# An antibody Fv on the strands and loops of ribosomal protein bS6

The surface covered by this antibody is a group of β-strands and their adjoining loops, where aromatic and aliphatic side chains lie among charged ones. It belongs to small ribosomal subunit protein bS6 from the Microgenomates group. All structures and binding effects described here are computed rather than measured, and they may be mistaken.

Target sequence: MKLVKNSSQRDYEVTYLLTGDLLDAEVAKIRKEITDLVTKLKGKVVEEQDWERKLLAYKIRHLGKAHQEAIFTHLIVQLAPEKVRKLNKELDLHRQIMRHLIVQKEAGEAVEKKESETKKNIKKEESKK

Starting Fv: VH: EVKLVESEGGLVQPGSSMKFSCTASGFTFSDYSMAWVRQVPGKGLEWVANIIPDGVVPDYLDSLKSRFIISRDNAKNILYLQMSSLKSEDTATYYCARNFWFRAMDYWGQGTTLTVSS VL: DIVMTQSQKFMSTSVGDRVSVTCKASQNIKSLLAWYQQKPGQSPKALIYSASKRFSGVPDRFTGSGSGTDFTLTINNVQSEDLAYFCQQSKRFLLTFGGGTKLEIK

Structure prediction before any mutation:
Amino acid sequence: MKLVKNSSQRDYEVTYLLTGDLLDAEVAKIRKEITDLVTKLKGKVVEEQDWERKLLAYKIRHLGKAHQEAIFTHLIVQLAPEKVRKLNKELDLHRQIMRHLIVQKEAGEAVEKKESETKKNIKKEESKK
Amino acid sequence: EVKLVESEGGLVQPGSSMKFSCTASGFTFSDYSMAWVRQVPGKGLEWVANIIPDGVVPDYLDSLKSRFIISRDNAKNILYLQMSSLKSEDTATYYCARNFWFRAMDYWGQGTTLTVSS
Amino acid sequence: DIVMTQSQKFMSTSVGDRVSVTCKASQNIKSLLAWYQQKPGQSPKALIYSASKRFSGVPDRFTGSGSGTDFTLTINNVQSEDLAYFCQQSKRFLLTFGGGTKLEIK
Repeated sequence: MKLVKNSSQRDYEVTYLLTGDLLDAEVAKIRKEITDLVTKLKGKVVEEQDWERKLLAYKIRHLGKAHQEAIFTHLIVQLAPEKVRKLNKELDLHRQIMRHLIVQKEAGEAVEKKESETKKNIKKEESKK
Repeated sequence: EVKLVESEGGLVQPGSSMKFSCTASGFTFSDYSMAWVRQVPGKGLEWVANIIPDGVVPDYLDSLKSRFIISRDNAKNILYLQMSSLKSEDTATYYCARNFWFRAMDYWGQGTTLTVSS
Repeated sequence: DIVMTQSQKFMSTSVGDRVSVTCKASQNIKSLLAWYQQKPGQSPKALIYSASKRFSGVPDRFTGSGSGTDFTLTINNVQSEDLAYFCQQSKRFLLTFGGGTKLEIK
């Protein structure tokens, strides 16, 4: 049934944790590298949240060093599903990324069905519970 | 569908400890960040704590960091709030809530009331 | 901390009116703002995220606007009494709420 190319891009939540010992300039550089990678994969960074250093609930050992702090970055990206493996691999190989998570989320997955004249309006974001 | 059900509240004396649980169903709990939010009757909302899916990064209202611990059990789909050294100003309705892309709390429990009274 | 200020604690209005609820952030939060509705005796209900995007099931009479520090929730065709509206920033992991604005229906 579907004919429009809209199904070639999906929304993903990307969360990654950098080692807490990085300088602010290094953090900024890495964040740009990751957003540039999304663009190189023909995706779009929809929103980015850059959080300061956070104390971890437990130590993470990374490349032979224990870290009690991490620098958290959260992205919403639009990306073709077939490109997710490449993004995941690049995040896995990054020496300063201790942890990452990529989760596919539909725009309405966290909410009730949209309304029409019967309370279903799939053309708009909805949050009814 | 999505349901969040907080454990029963109570009346406790100052200095006491209490633990709330929130049982989640209707969604993949381990994929979502979760939060506790509280409200004094007739007043605004106050964020208490957030926790990411694997429990590694909790965050708290600064004034609560020393007394409150958020945690989660992804195998049981339960969010927890451990509260110690309770004070009268902790009297509130406590809501369990699910994070939507770290933008908003899209689903809320019915709330559970803690009363701290001497 | 990012302080969210809703300068009007109470607003009088009538069924069918158009009202605007305002929210000001103490610093630039881009569009990282949410709006909530709370009815008496009920838990909050999310209306808007990212300043202007409605959650599923939220009527289009609710419109969010603004960016940076100044945000507005516009409510067309007011229908209920004793509703409260809260803003919330998500620029920081530490989430903060505005103090709320209660509509009083005449």

Antibody residues are labelled heavy or light and numbered sequentially along each chain; unlabelled residues belong to the target. Each mutant is compared with the parent sequence, the best design up to that point.

## The heavy-chain loops and the aromatic patch

The first mutant combines heavy V56→Q and heavy F102→D. The valine rests against L56 and Y58 and forms a backbone hydrogen bond with A57, while the phenylalanine meets W51, F72 and H74. The pair is predicted to be damaging. No reliable pose emerges, plausibly because two nonpolar contacts receive polar groups that are costly to bury.

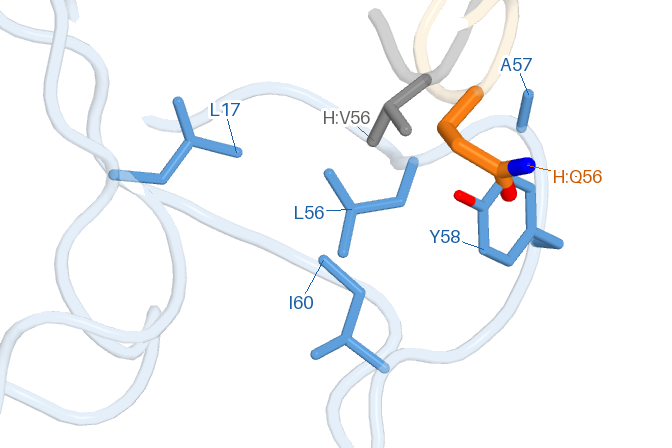
Heavy V56→Q, overlaid on the parent pose near L56, A57 and Y58, with the old side chain gray, the new one orange and target residues blue. The close-ups each come from a single predicted structure, whose polar contacts are dashed; the description keeps to bonds found in a majority of the models.

Heavy V57→Q changes a residue lying against K54, and is accompanied by light F55→T at a position with no lasting target contact. The result is a predicted loss. The complex cannot be placed with confidence, so the cause remains open.

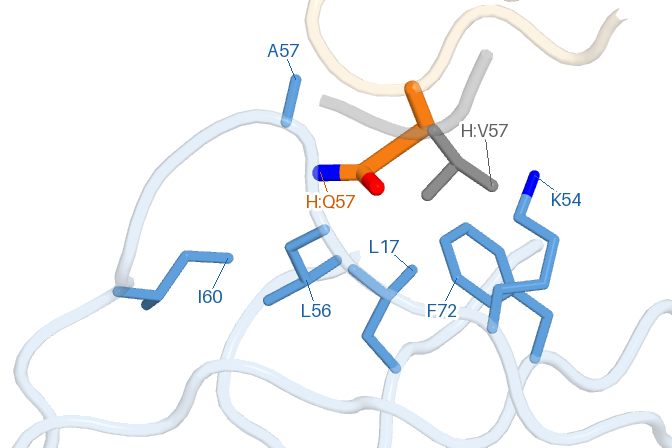
Heavy V57→Q near L17, K54 and F72.

Heavy Y32→N removes a ring that touches K105, while heavy Y107→E alters a residue that makes no regular contact. Together they are predicted to be tolerated, ranking about level with the parent sequence, which is retained. The pose shifts and neither new residue engages the target, suggesting that this tyrosine–lysine contact is dispensable.

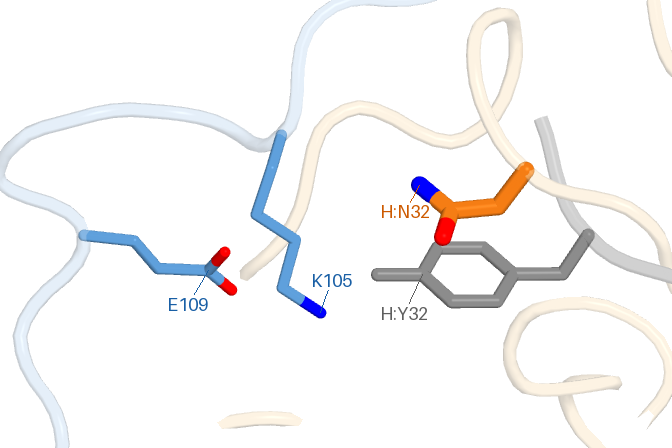
Heavy Y32→N near K105 and E109.

Light F93→Y adds a hydroxyl to a ring that contacts W51 and K54, and light F55→I changes a noncontacting position. This mutant is predicted to be damaging. Its pose is uncertain, and either replacement could be responsible.

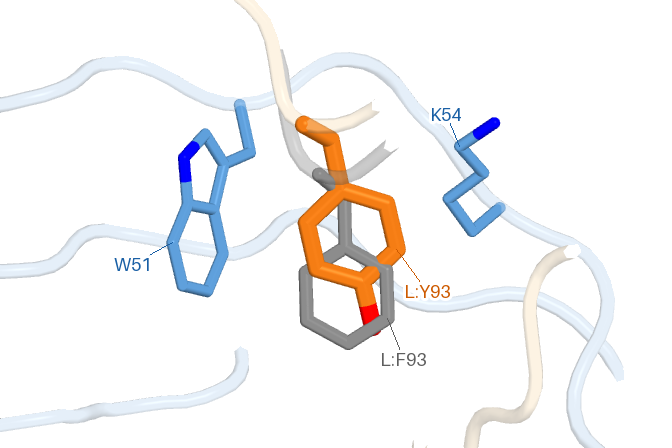
Light F93→Y beside W51 and K54.

## CDR-H3 and the neighbouring light chain

Heavy W101→Y shrinks a ring that lies against D11, I76 and K105. Its partner, light Y49→H, is a framework replacement without a steady target contact. The outcome is a predicted gain, and this mutant becomes the parent sequence. In a shifted pose, the tyrosine touches E13, I76 and K105 and hydrogen-bonds to the K105 backbone. Light L32 reaches E47, while heavy F102 and light F93 leave W51. A ring with a polar tip may suit this mixed surface, although the histidine could also contribute indirectly.

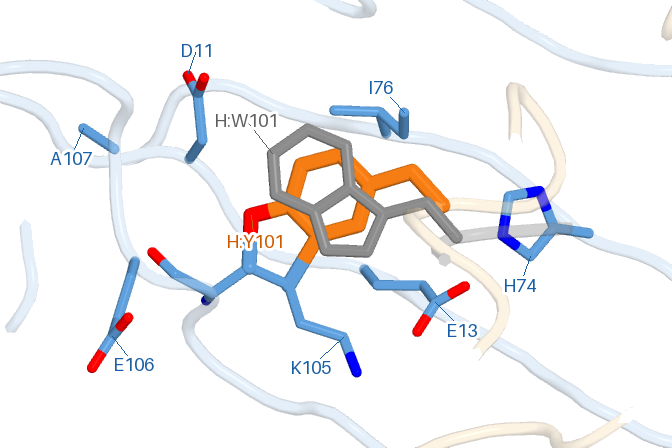
Heavy W101→Y among D11, E13, I76 and K105.

Light H49→Y restores the framework tyrosine, alongside light L94→P; neither old residue maintains contact with the target. A large loss is predicted. No dependable pose is found. Proline might distort CDR-L3, but its effect cannot be separated from the reversion.

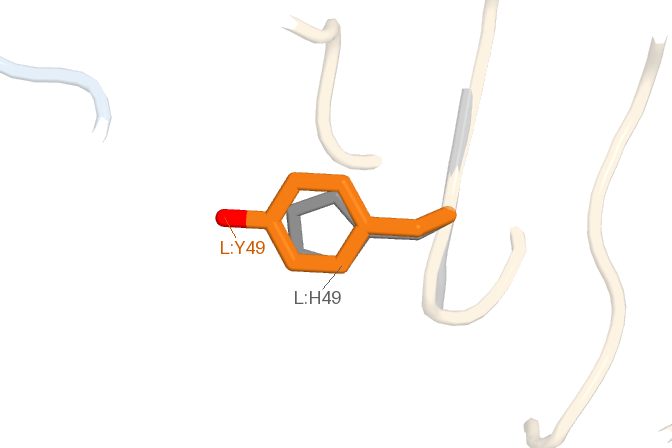
Light H49→Y overlaid on the parent pose, with no target residue close enough to be drawn.

Heavy F102→P replaces a residue that now touches F72 and H74 and makes a backbone hydrogen bond to Q49. It comes with light F55→V, outside the contact surface. The combination is predicted to be severely damaging, and its placement is unresolved. Proline removes both the aromatic ring and the backbone NH, and may also disturb the shape of CDR-H3.

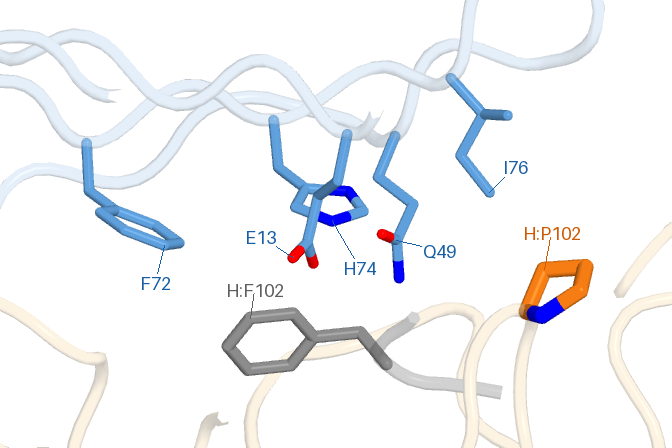
Heavy F102→P overlaid on the parent pose near Q49, F72, H74 and I76.

Light F93→Y is next paired with light S56→P. The serine has no steady partner, whereas the phenylalanine now contacts Q49, E52, F72 and H74, with a backbone hydrogen bond to E52. This gives a predicted loss. The pose moves: the proline reaches A107 and bonds through its backbone to A110, but the tyrosine touches only W51, and heavy F102 loses F72. Peripheral contacts apparently fail to compensate for central ones. Both mutants containing this tyrosine fare poorly, though neither tests it alone.

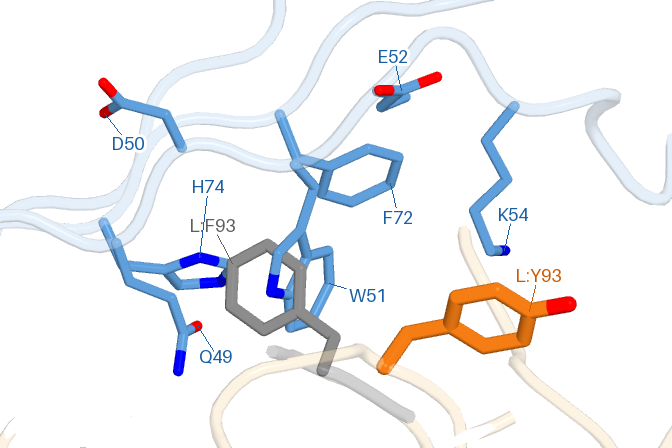
Light F93→Y near Q49, W51, E52, F72 and H74.

## CDR-H2, CDR-H3 and their charged surroundings

Heavy P58→I, at a residue resting on A57, is combined with light H49→Y at the noncontacting framework site. The mutant is predicted to be damaging. Isoleucine keeps the A57 contact, but the pose shifts, separating heavy V56 from L56 and heavy F102 from F72. Proline may help hold CDR-H2 in shape, or the histidine may matter indirectly.

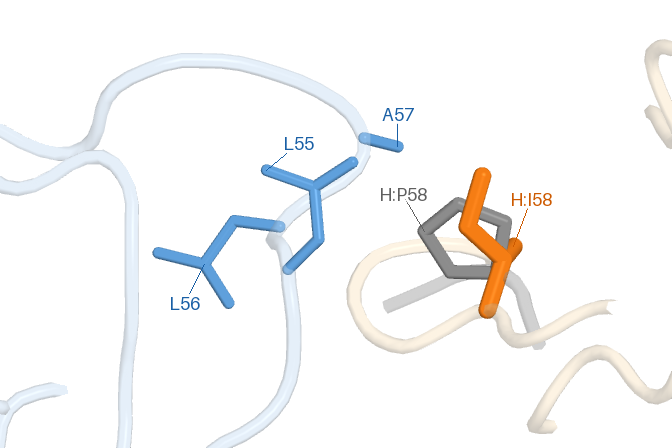
Heavy P58→I beside L55, L56 and A57.

Heavy D31→E lengthens a side chain touching V103. With it, heavy Y101→K replaces the ring that meets E13, I76 and K105 and bonds to the K105 backbone. The predicted loss is large, and modelling yields no trustworthy pose. Despite the nearby acids, a flexible cation may be a poor substitute for a ring beside I76 and K105.

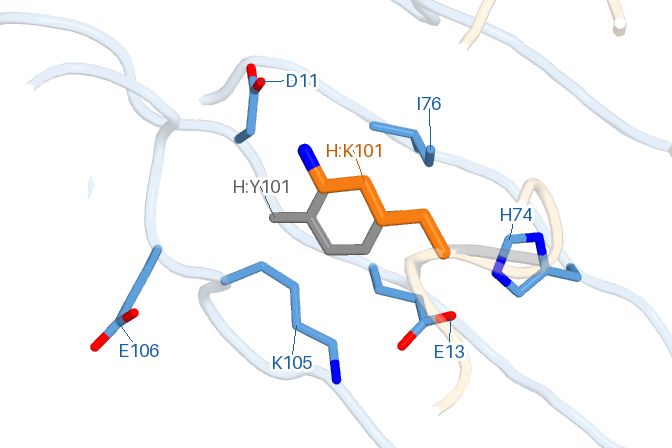
Heavy Y101→K overlaid on the parent pose near D11, E13, I76 and K105.

Heavy Y101→R replaces the same ring, while heavy P58→I again changes the residue against A57. This pair is also predicted to be damaging. Arginine forms a salt bridge with D11 and retains I76 and K105, but the hydrogen bond to the K105 backbone disappears. Isoleucine still touches A57. A new salt bridge does not ensure improvement, although the missing proline could account for the result.

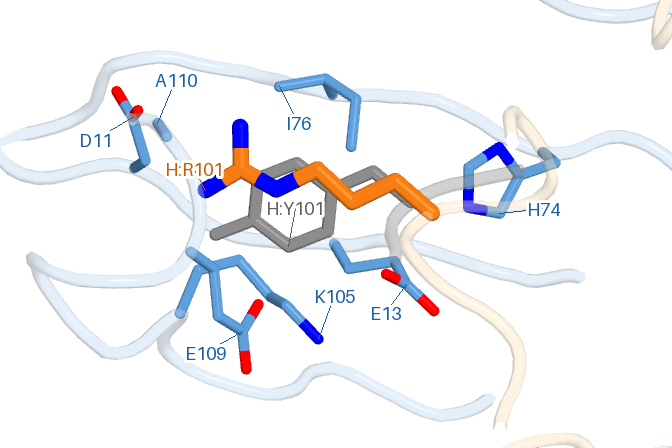
Heavy Y101→R near D11, E13, I76 and K105.

## The hydrophobic loop and the acidic edge

Heavy V56→I enlarges a residue that contacts L56, Y58 and I60 and shares a backbone hydrogen bond with A57. Light K30→R changes a lysine with no persistent partner. The mutant is predicted to be advantageous and becomes the parent sequence. Isoleucine preserves all the valine's contacts, while arginine forms salt bridges with E47 and D50 and a hydrogen bond to the E48 backbone. Its broad guanidinium group can engage several acceptors at once, which offers a likely explanation, though fuller packing by isoleucine may help.

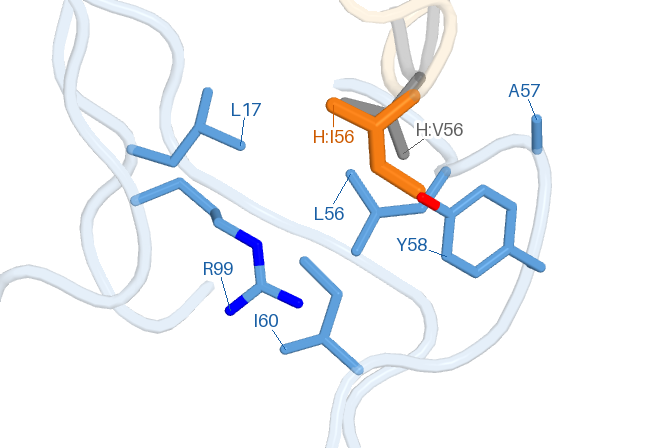
Heavy V56→I beside L56, A57, Y58 and I60.

Heavy D31→N neutralizes the residue against V103, and heavy R103→W replaces an arginine that touches E47 and hydrogen-bonds to Q49. A gain is predicted, and both replacements are carried forward. Asparagine stays on V103. Tryptophan keeps a hydrogen bond to Q49 and packs against Q49, F72 and H74. As the pose shifts, heavy F102 spreads over E47, E48 and Q49, while heavy Y101 gives up E13 and K105. The indole probably suits this site by combining aromatic area with a hydrogen-bond donor, but its effect is not isolated.

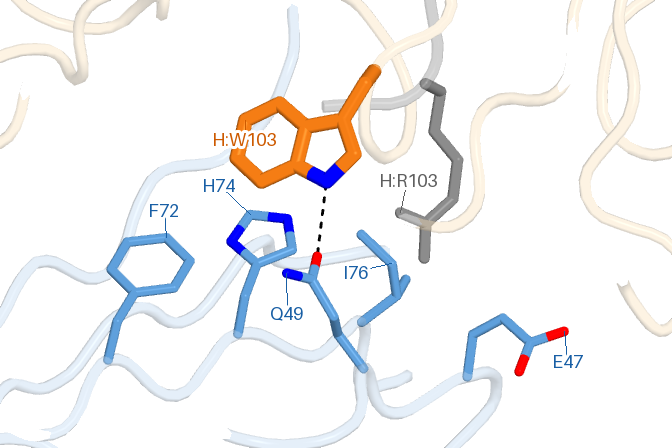
Heavy R103→W among E47, Q49, F72, H74 and I76.

Heavy F102→L removes the ring now spanning E47, E48, Q49, H74 and I76, while light L32→I reshapes a contact with E47. The outcome is a predicted loss. Isoleucine retains E47, but in the altered pose heavy L102 reaches only E47 and I76, and light R30 loses its bond to E48. Leucine seems unable to cover as much of this surface as a flat ring.

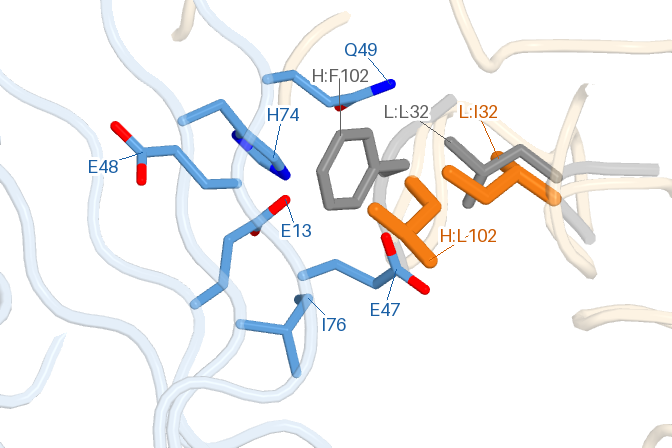
Heavy F102→L and light L32→I near E47, E48, Q49, H74 and I76.

Heavy P58→V, at the A57 contact, is combined with light L32→I, at the E47 contact. These replacements are predicted to be damaging. Valine only grazes L55 and A57; isoleucine stays on E47, but the pose shifts and heavy F102 loses E48, Q49 and H74. Either a looser CDR-H2 or the changed branching at light 32 could disturb the fit.

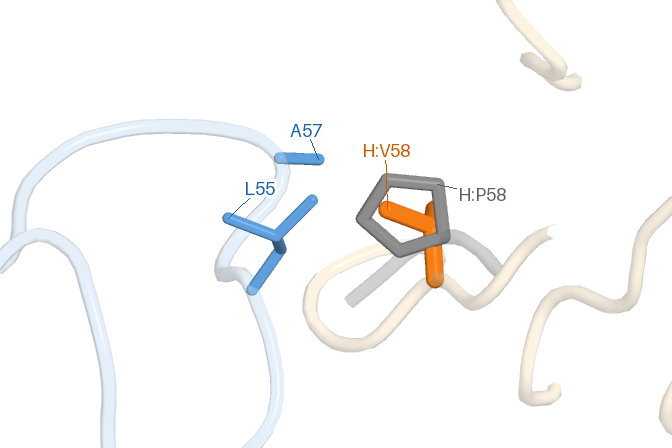
Heavy P58→V beside L55 and A57.

## What the surface favors

The best design carries heavy D31→N, V56→I, W101→Y and R103→W, with light K30→R and Y49→H. It shows a large predicted gain over the start, and its interface is modelled with confidence.

Final Fv: VH: EVKLVESEGGLVQPGSSMKFSCTASGFTFSNYSMAWVRQVPGKGLEWVANIIPDGIVPDYLDSLKSRFIISRDNAKNILYLQMSSLKSEDTATYYCARNFYFWAMDYWGQGTTLTVSS VL: DIVMTQSQKFMSTSVGDRVSVTCKASQNIRSLLAWYQQKPGQSPKALIHSASKRFSGVPDRFTGSGSGTDFTLTINNVQSEDLAYFCQQSKRFLLTFGGGTKLEIK

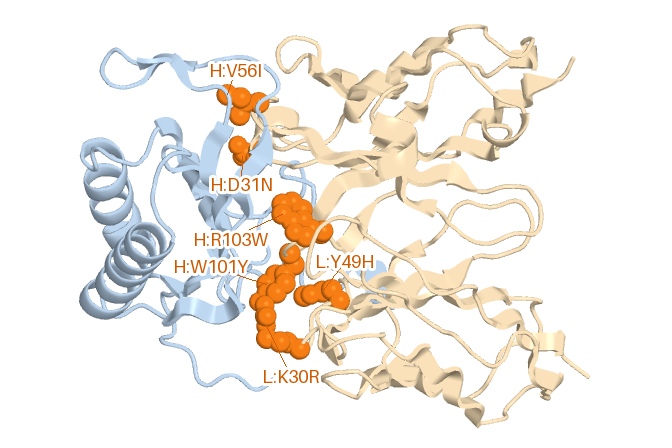
The final complex, with the target pale blue, the antibody pale orange and side chains that differ from the start as orange spheres.

The predictions favor an aromatic CDR-H3: heavy Y101 on I76, heavy F102 across E47–Q49, H74 and I76, and heavy W103 over F72 and H74 with a hydrogen bond to Q49. In CDR-H2 they favor branched nonpolar residues at heavy 56, against L56 and Y58, and heavy 57, against L17, K54 and F72, followed by proline beside A57. Complementary charges sit at the edges, where light R30 pairs with E47 and heavy D59 with K54.

Because replacements come in pairs, the cautions are provisional. The predictions argue against glutamine at heavy 56 or 57, a cation at heavy 101, and loss of the ring at heavy 102. They also favor keeping heavy P58 and light L32, H49, F93 and L94.